Scientist: What surface does this nanobody cover on its target, an MmcB family DNA repair protein from Rhodobacterales?

The target sequence is: MNNLSLKLQAGQLLARGVCRHLLTHNFTSLEEFTPERGKRVDVMAIGPKGEIWVIECKSGREDFRSDHKWRGYLEWCNRFFWAVDDMFPLELLPEDTGLIIADSYGAEVV

The starting nanobody is: QVQLQESGGGLVQAGGSLRLSCAASGSGFRIHLTGWYRQAPGKQREFVAISIGGVYAYAGSVKGRFTISRDNAKNTVYLQMNSLEPEDTAVYYCNVRVRFKTYWGQGTQVTVSA

Co-folded model of the target and the binder:
Amino acid sequence: MNNLSLKLQAGQLLARGVCRHLLTHNFTSLEEFTPERGKRVDVMAIGPKGEIWVIECKSGREDFRSDHKWRGYLEWCNRFFWAVDDMFPLELLPEDTGLIIADSYGAEVV
Amino acid sequence: QVQLQESGGGLVQAGGSLRLSCAASGSGFRIHLTGWYRQAPGKQREFVAISIGGVYAYAGSVKGRFTISRDNAKNTVYLQMNSLEPEDTAVYYCNVRVRFKTYWGQGTQVTVSA
């Protein structure tokens, strides 16, 4: 398994934990959703009361620093979250966004 | 302001079809997200179908039977419901999202008899 495969696996494991958690709250999740060309969202979750959540999964500093497109997703959702593991440097995250702490088995919305 | 009017509900026998319409009043606004939800008596509202940027998603209970579509020229969203079952009986609501605000319709009753 090469380095690119390991990084994809880490982000996919966070998304899996997020989707598992949200399913217990009656959300329907779409992974790797593309609302328009050139913009891919890691998870979009649709709730029973019309909630539309966009969740971007970040596994490390390099992952977050390279993602400049997230602000364009705000028109597609009523809430936006970063999903990270418990080792992620939280000071990198913007203050006005939501936060989810996740692993491959579940998540907690902070 | 956006106002939504659902229509096309009614009484239908199991196995039948209905097409719901949701007309948005007003003009010149872009609808990025639109969806259908339903609420049966004594139950919580539940997700049915959504259209997001040309991508469609469905609740598992209706996948393969229901199809959401959209006519931008008429500012109207549709829900084609085929192979209807008594469990589909509910008030159906459409919504649309324009920027950061979600607007809901008044609902249309669908009743599926055995």

Colleague: It covers a largely hydrophobic patch on the target's strands, including Leu30, Met44 and Ile46, together with nearby Phe33, the loop from Pro48 to Gly50, and the stretch from Leu74 to Asn78. Numbering is sequential along each chain, not by an antibody scheme. All structures and binding outcomes here are computed predictions, not measurements.

Scientist: The first design changes binder isoleucine 50 to tyrosine and glycine 53 to tyrosine, both in CDR2. Ile50 rests on target Ile46, while Gly53 grazes target Pro35 and Trp76. Say what this does to the interaction.

Colleague: It is predicted to loosen it severely, and no reliable bound arrangement emerges. Two large rings may crowd the interface, but their effects cannot be separated.

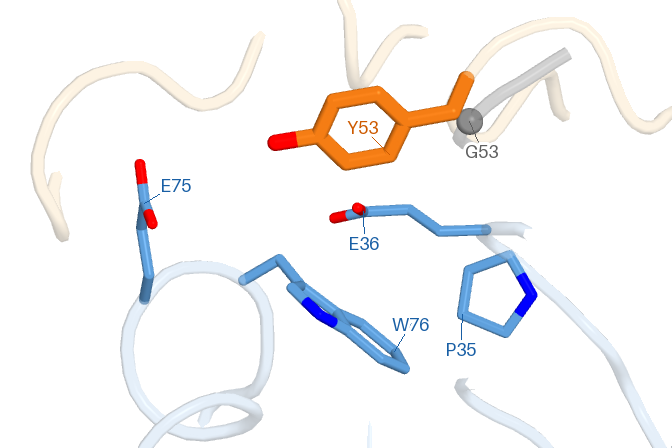
Glycine 53 to tyrosine near target Pro35 and Trp76, with the old residue gray, the new one orange and the target blue. The close-ups each come from a single predicted structure, whose polar contacts are dashed; only those that persist from model to model count as bonds in the text.

Scientist: Binder Arg97 in CDR3 hydrogen-bonds to the backbone of target Cys77 and touches Asn78. Rate arginine 97 to leucine: helps, hurts or neutral?

Colleague: It helps in the prediction and becomes the running best. Leu97 lies against target Cys77, and framework Gln44 gains a hydrogen bond to target Asn26 and contact with Pro48. A compact nonpolar group probably suits this spot better than a partly buried charge.

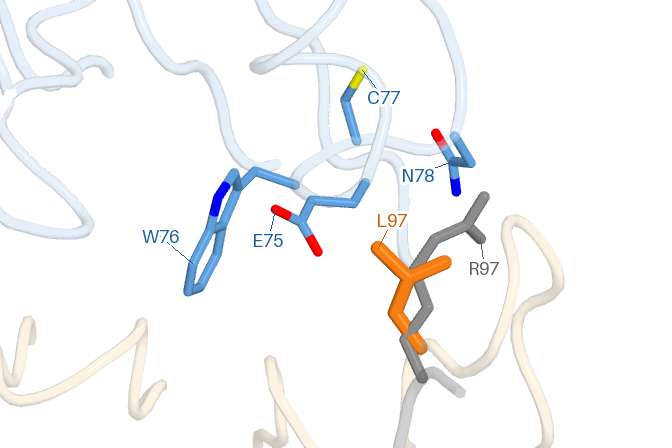
Arginine 97 to leucine beside target Cys77 and Asn78.

Scientist: Would isoleucine 50 to histidine, with threonine 102 to arginine in CDR3, strengthen the grip? Binder Ile50 sits on target Ile46, and Thr102 brushes target Gly50 and Asn78.

Colleague: No, the predicted grip is far weaker, with no dependable placement of the binder. Both designs putting a ring at binder position 50 lose heavily, suggesting limited room, though each carries a second substitution.

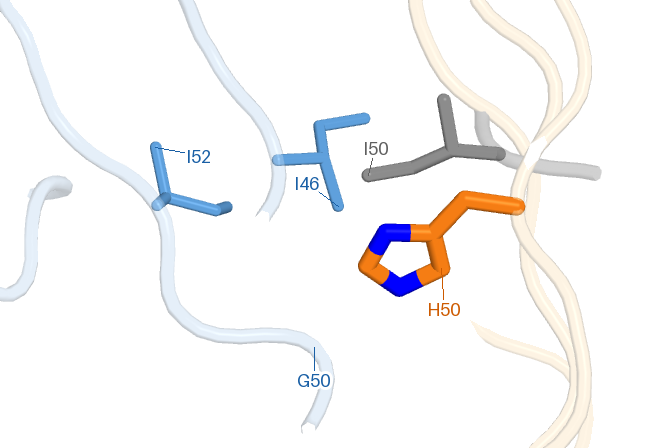
Isoleucine 50 to histidine near target Ile46 and Ile52.

Scientist: Binder Ile52 in CDR2 nestles against target Phe33, Met44 and Trp76. Is binding better with isoleucine 52 to glutamine?

Colleague: No, it is predicted to be worse. Of those target residues, glutamine keeps only Trp76, and small gains elsewhere do not compensate. A flexible polar chain probably fills this hydrophobic hollow poorly.

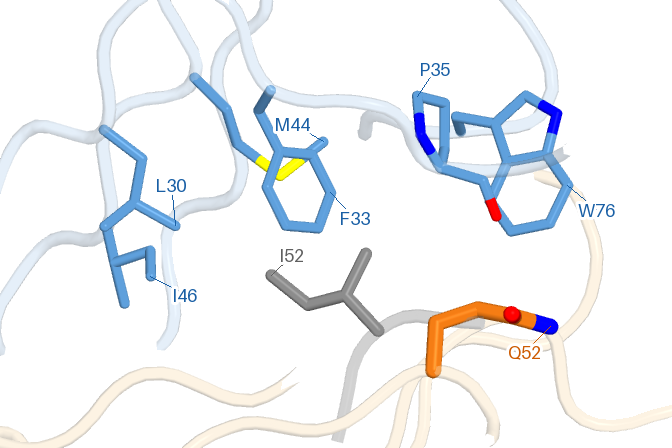
Isoleucine 52 to glutamine among target Phe33, Met44 and Trp76.

Scientist: In the running best, CDR1 His32 only skims target Glu75 and Trp76. After histidine 32 to lysine, does binding go down?

Colleague: No, predicted binding stays level, and the substitution is not kept. Lysine forms a salt bridge with target Glu75 and leans on Trp76, while binder Gln44 loses target Pro48. The ion pair may only just repay the cost of displacing water.

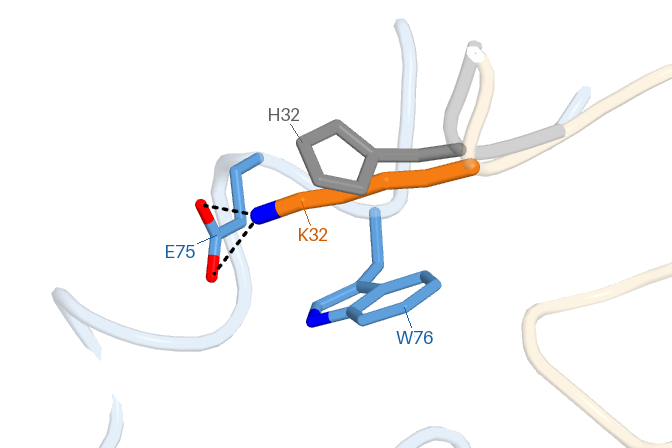
Histidine 32 to lysine beside target Glu75 and Trp76.

Scientist: Binder Phe100 in CDR3 lies against target Leu74. What does phenylalanine 100 to arginine do to the interaction?

Colleague: It tightens the modelled interaction, giving a new running best. Arginine retains target Leu74, binder His32 now hydrogen-bonds to target Glu75, and binder Leu97 reaches target Trp76. Arginine's long stem can presumably cover the leucine while its charge stays in water, near the acidic Glu75.

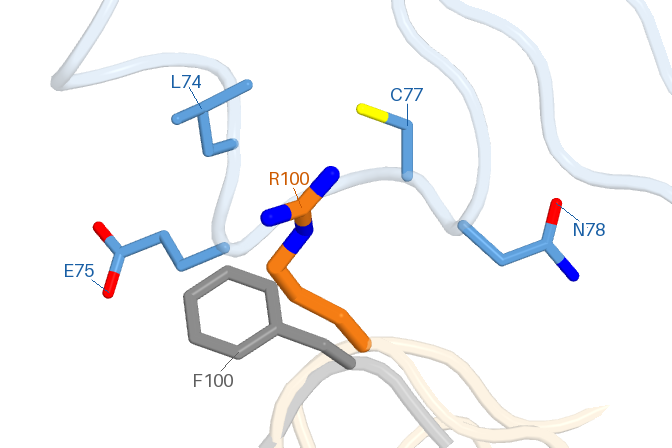
Phenylalanine 100 to arginine near target Leu74 and Glu75.

Scientist: How do you rate isoleucine 52 to leucine with glycine 53 to tyrosine? Binder Ile52 contacts target Phe33, Met44 and Trp76, and Gly53 lightly touches target Pro35 and Trp76.

Colleague: The pair hurts predicted binding. Leucine keeps those contacts and adds target Pro35, tyrosine meets Pro35 and Trp76, and binder Arg100 gains hydrogen bonds to the target backbone. However, binder His32 loses target Glu75 and Trp76, so the added bulk may displace CDR1.

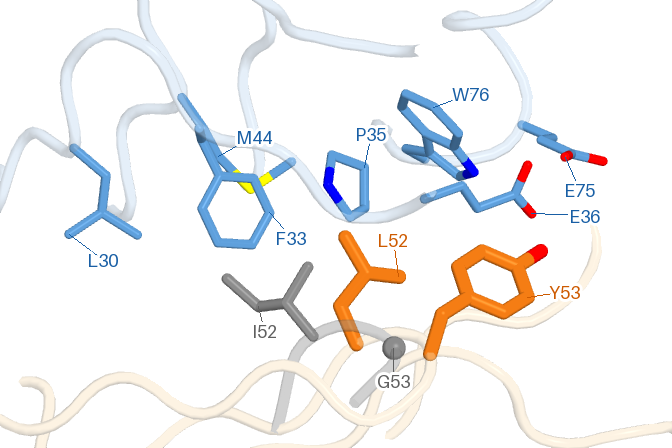
Isoleucine 52 to leucine and glycine 53 to tyrosine near target Phe33, Pro35 and Trp76.

Scientist: Binder Gly54 in CDR2 grazes target Pro35, and Thr102 now hydrogen-bonds to target Asn78. Would glycine 54 to glutamine plus threonine 102 to glutamate strengthen the grip?

Colleague: No, the computed grip weakens. Glutamine still hardly reaches target Pro35, and glutamate keeps the bond to Asn78. The contacts do not explain the loss or show which substitution causes it.

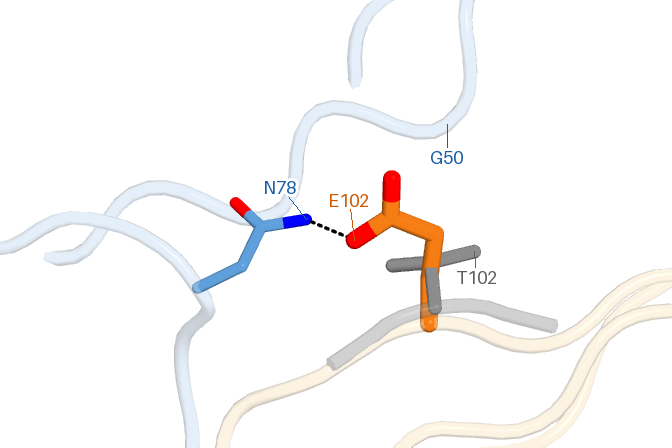
Threonine 102 to glutamate near target Gly50 and Asn78.

Scientist: Does the binder do better with isoleucine 52 to leucine alone, where isoleucine touches target Phe33, Met44 and Trp76?

Colleague: No, binding is expected to be worse. Leucine loses target Trp76, and binder Gln44 slips off target Pro48. Since the two side chains are isomers, shape seems to matter here as well as hydrophobicity.

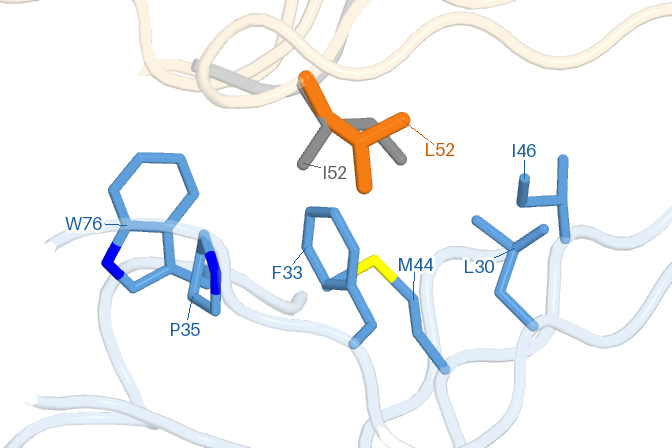
Isoleucine 52 to leucine among target Phe33, Met44 and Trp76.

Scientist: Next come histidine 32 to lysine and leucine 33 to alanine, both in CDR1. His32 hydrogen-bonds to target Glu75 and touches Trp76, while Leu33 contacts target Ile52 and Trp76. Does binding drop?

Colleague: No, predicted binding rises, and this becomes the running best. Lysine pairs with target Glu75 and keeps Trp76, while alanine scarcely reaches target Ile52. Binder Ile50 and Leu97 now meet that isoleucine, and binder Ile52 gains target Ile46 as framework Tyr37 loses it. The smaller residue may let its neighbors settle closer. Still, alanine never appears alone, and lysine was neutral only before Arg100 arrived, so the credit belongs to the pair.

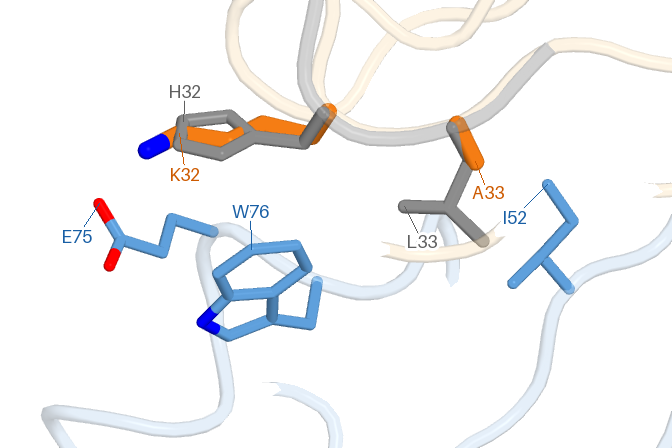
Histidine 32 to lysine and leucine 33 to alanine near target Ile52, Glu75 and Trp76.

Scientist: Say what threonine 102 to aspartate does. The binder's threonine hydrogen-bonds to target Asn78.

Colleague: It loosens the predicted interaction, although the hydrogen bond survives. Along with the glutamate design, this suggests that a negative charge here costs more to pull out of water than the bond returns.

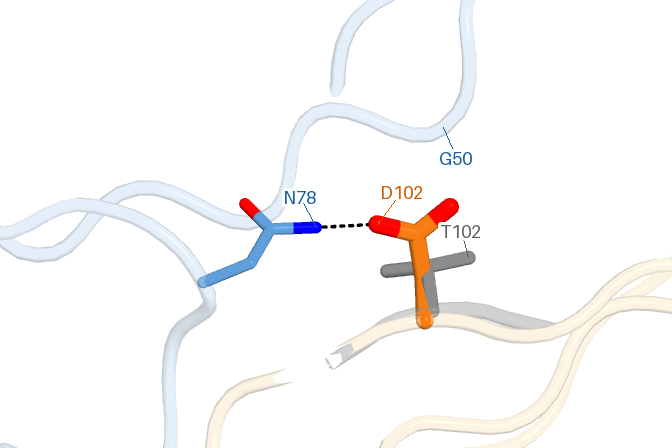
Threonine 102 to aspartate near target Gly50 and Asn78.

Scientist: Rate isoleucine 52 to threonine with valine 55 to alanine, both in CDR2. Binder Ile52 now touches target Phe33, Met44, Ile46 and Trp76, and Val55 rests on Phe33.

Colleague: Neutral in the prediction, so the running best stays. Threonine gives up target Met44 and Ile46 but touches Pro35 and hydrogen-bonds to its backbone, while alanine still reaches Phe33. Threonine branches next to the backbone, as isoleucine does. That shape and the new bond may explain why it is tolerated in this pair, when leucine and glutamine lose ground.

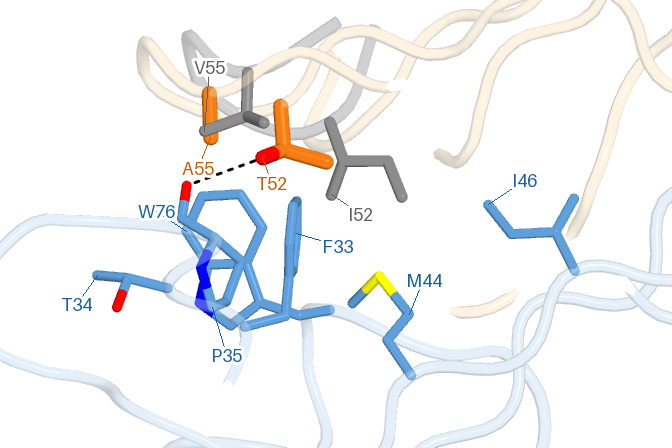
Isoleucine 52 to threonine and valine 55 to alanine near target Phe33, Pro35 and Trp76.

Scientist: Binder Ala57 in CDR2 only just reaches target Leu30. Would alanine 57 to isoleucine strengthen the grip?

Colleague: No, modelled binding stays roughly where it was, and alanine remains. The new side chain presses on target Leu30, but binder Ile52 loses target Ile46, perhaps trading one hydrophobic contact for another.

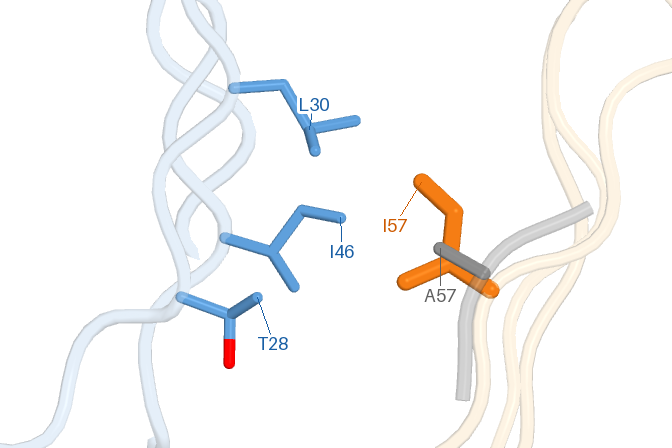
Alanine 57 to isoleucine near target Leu30 and Ile46.

Scientist: Binder Leu97 sits among target Ile52, Trp76, Cys77 and Asn78. Is binding better with leucine 97 to isoleucine?

Colleague: No, it is predicted to be far worse. Isoleucine loses target Trp76 and keeps the rest, while binder Gly54 gains a backbone hydrogen bond to target Pro35. Branching close to the backbone may fit badly here, though the contacts hardly account for so large a drop.

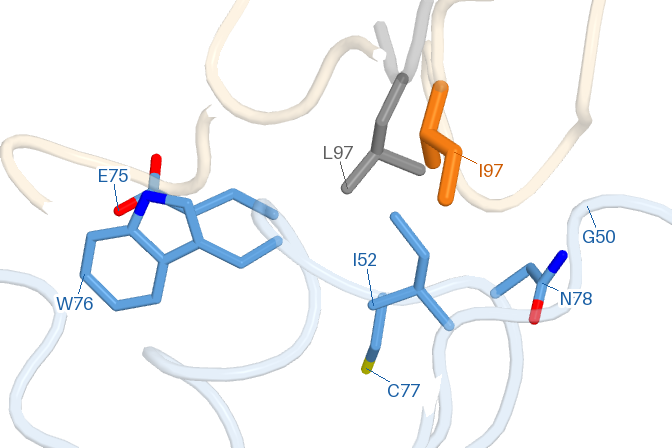
Leucine 97 to isoleucine among target Ile52, Trp76, Cys77 and Asn78.

Scientist: Binder Arg100 leans on target Leu74. Does binding fall after arginine 100 to isoleucine?

Colleague: Yes, predicted binding goes down. Isoleucine leaves target Leu74 and merely brushes Asn78. Binder Lys32 also loses target Trp76, and binder Thr102 loses its bond to Asn78. Arginine beats both nonpolar residues here, so its reach and charge probably matter.

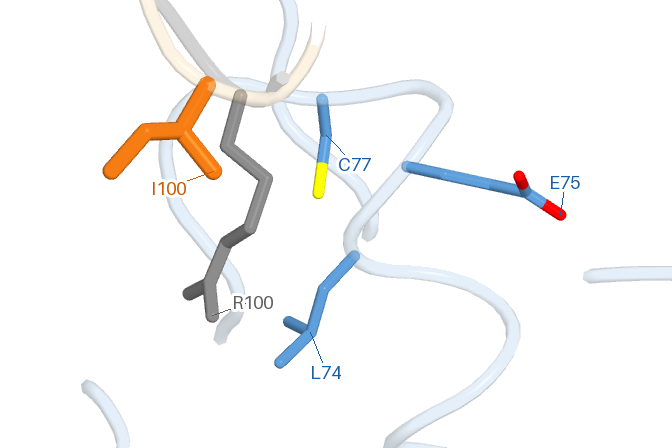
Arginine 100 to isoleucine near target Leu74 and Glu75.

Scientist: Binder Gly54 has only glancing contact with target Pro35. What does glycine 54 to isoleucine do to the interaction?

Colleague: Nothing notable; the predicted interaction holds, and glycine stays. Backbone hydrogen bonds form from binder Ile54 to target Pro35 and from binder Arg100 to target Leu74, while binder Ile52 loses target Ile46. The added side chain apparently finds little to hold.

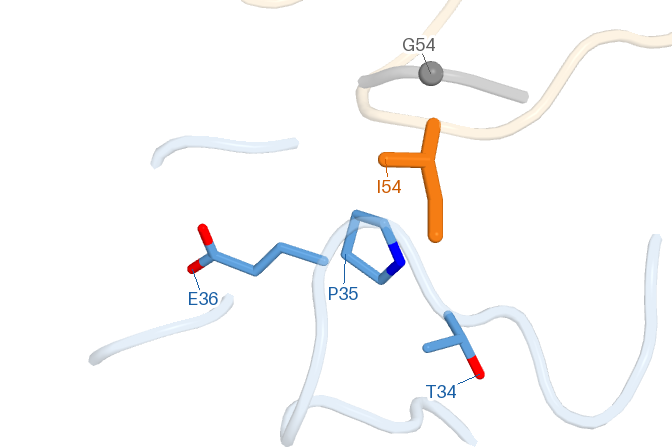
Glycine 54 to isoleucine beside target Pro35.

Scientist: Which design is best overall?

Colleague: The one combining histidine 32 to lysine, leucine 33 to alanine, arginine 97 to leucine and phenylalanine 100 to arginine. It is predicted to bind far better than the start, with a confidently modelled interface.

Its sequence is: QVQLQESGGGLVQAGGSLRLSCAASGSGFRIKATGWYRQAPGKQREFVAISIGGVYAYAGSVKGRFTISRDNAKNTVYLQMNSLEPEDTAVYYCNVLVRRKTYWGQGTQVTVSA

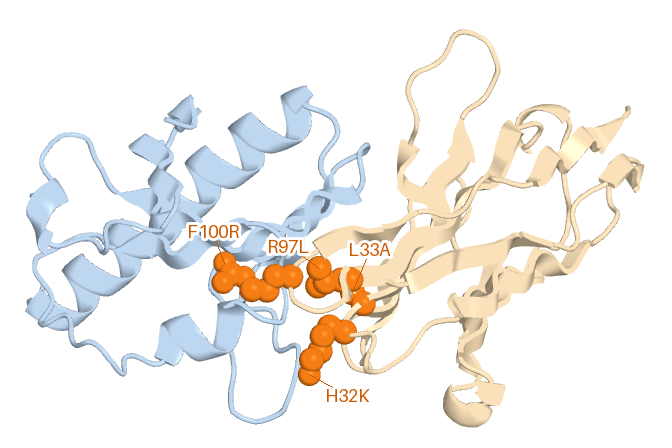
The final complex, with the target pale blue, the binder pale orange and the side chains that differ from the start as orange spheres.

Scientist: So what does this target want from a binder?

Colleague: The predictions favor a closely fitted hydrophobic center. That means leucine at binder position 97 against target Ile52, Trp76 and Cys77, isoleucine at binder 52 against target Phe33, Met44, Ile46 and Trp76, and isoleucine at binder 50 over target Ile46. Framework Tyr37, Phe47 and Trp104 extend the footprint, though no design varies them.

Around that center, they favor arginine at binder 100 over target Leu74, lysine at binder 32 facing target Glu75 together with a small residue at binder 33, and uncharged threonine at binder 102 for target Asn78. Extra bulk at binder 54 or 57 brings no predicted gain.

They disfavor exchanging leucine and isoleucine at binder 52 or 97, glutamine at 52, isoleucine at 100 and an acid at 102. Rings at binder 50 or 53 also look risky, although that evidence comes only from paired substitutions.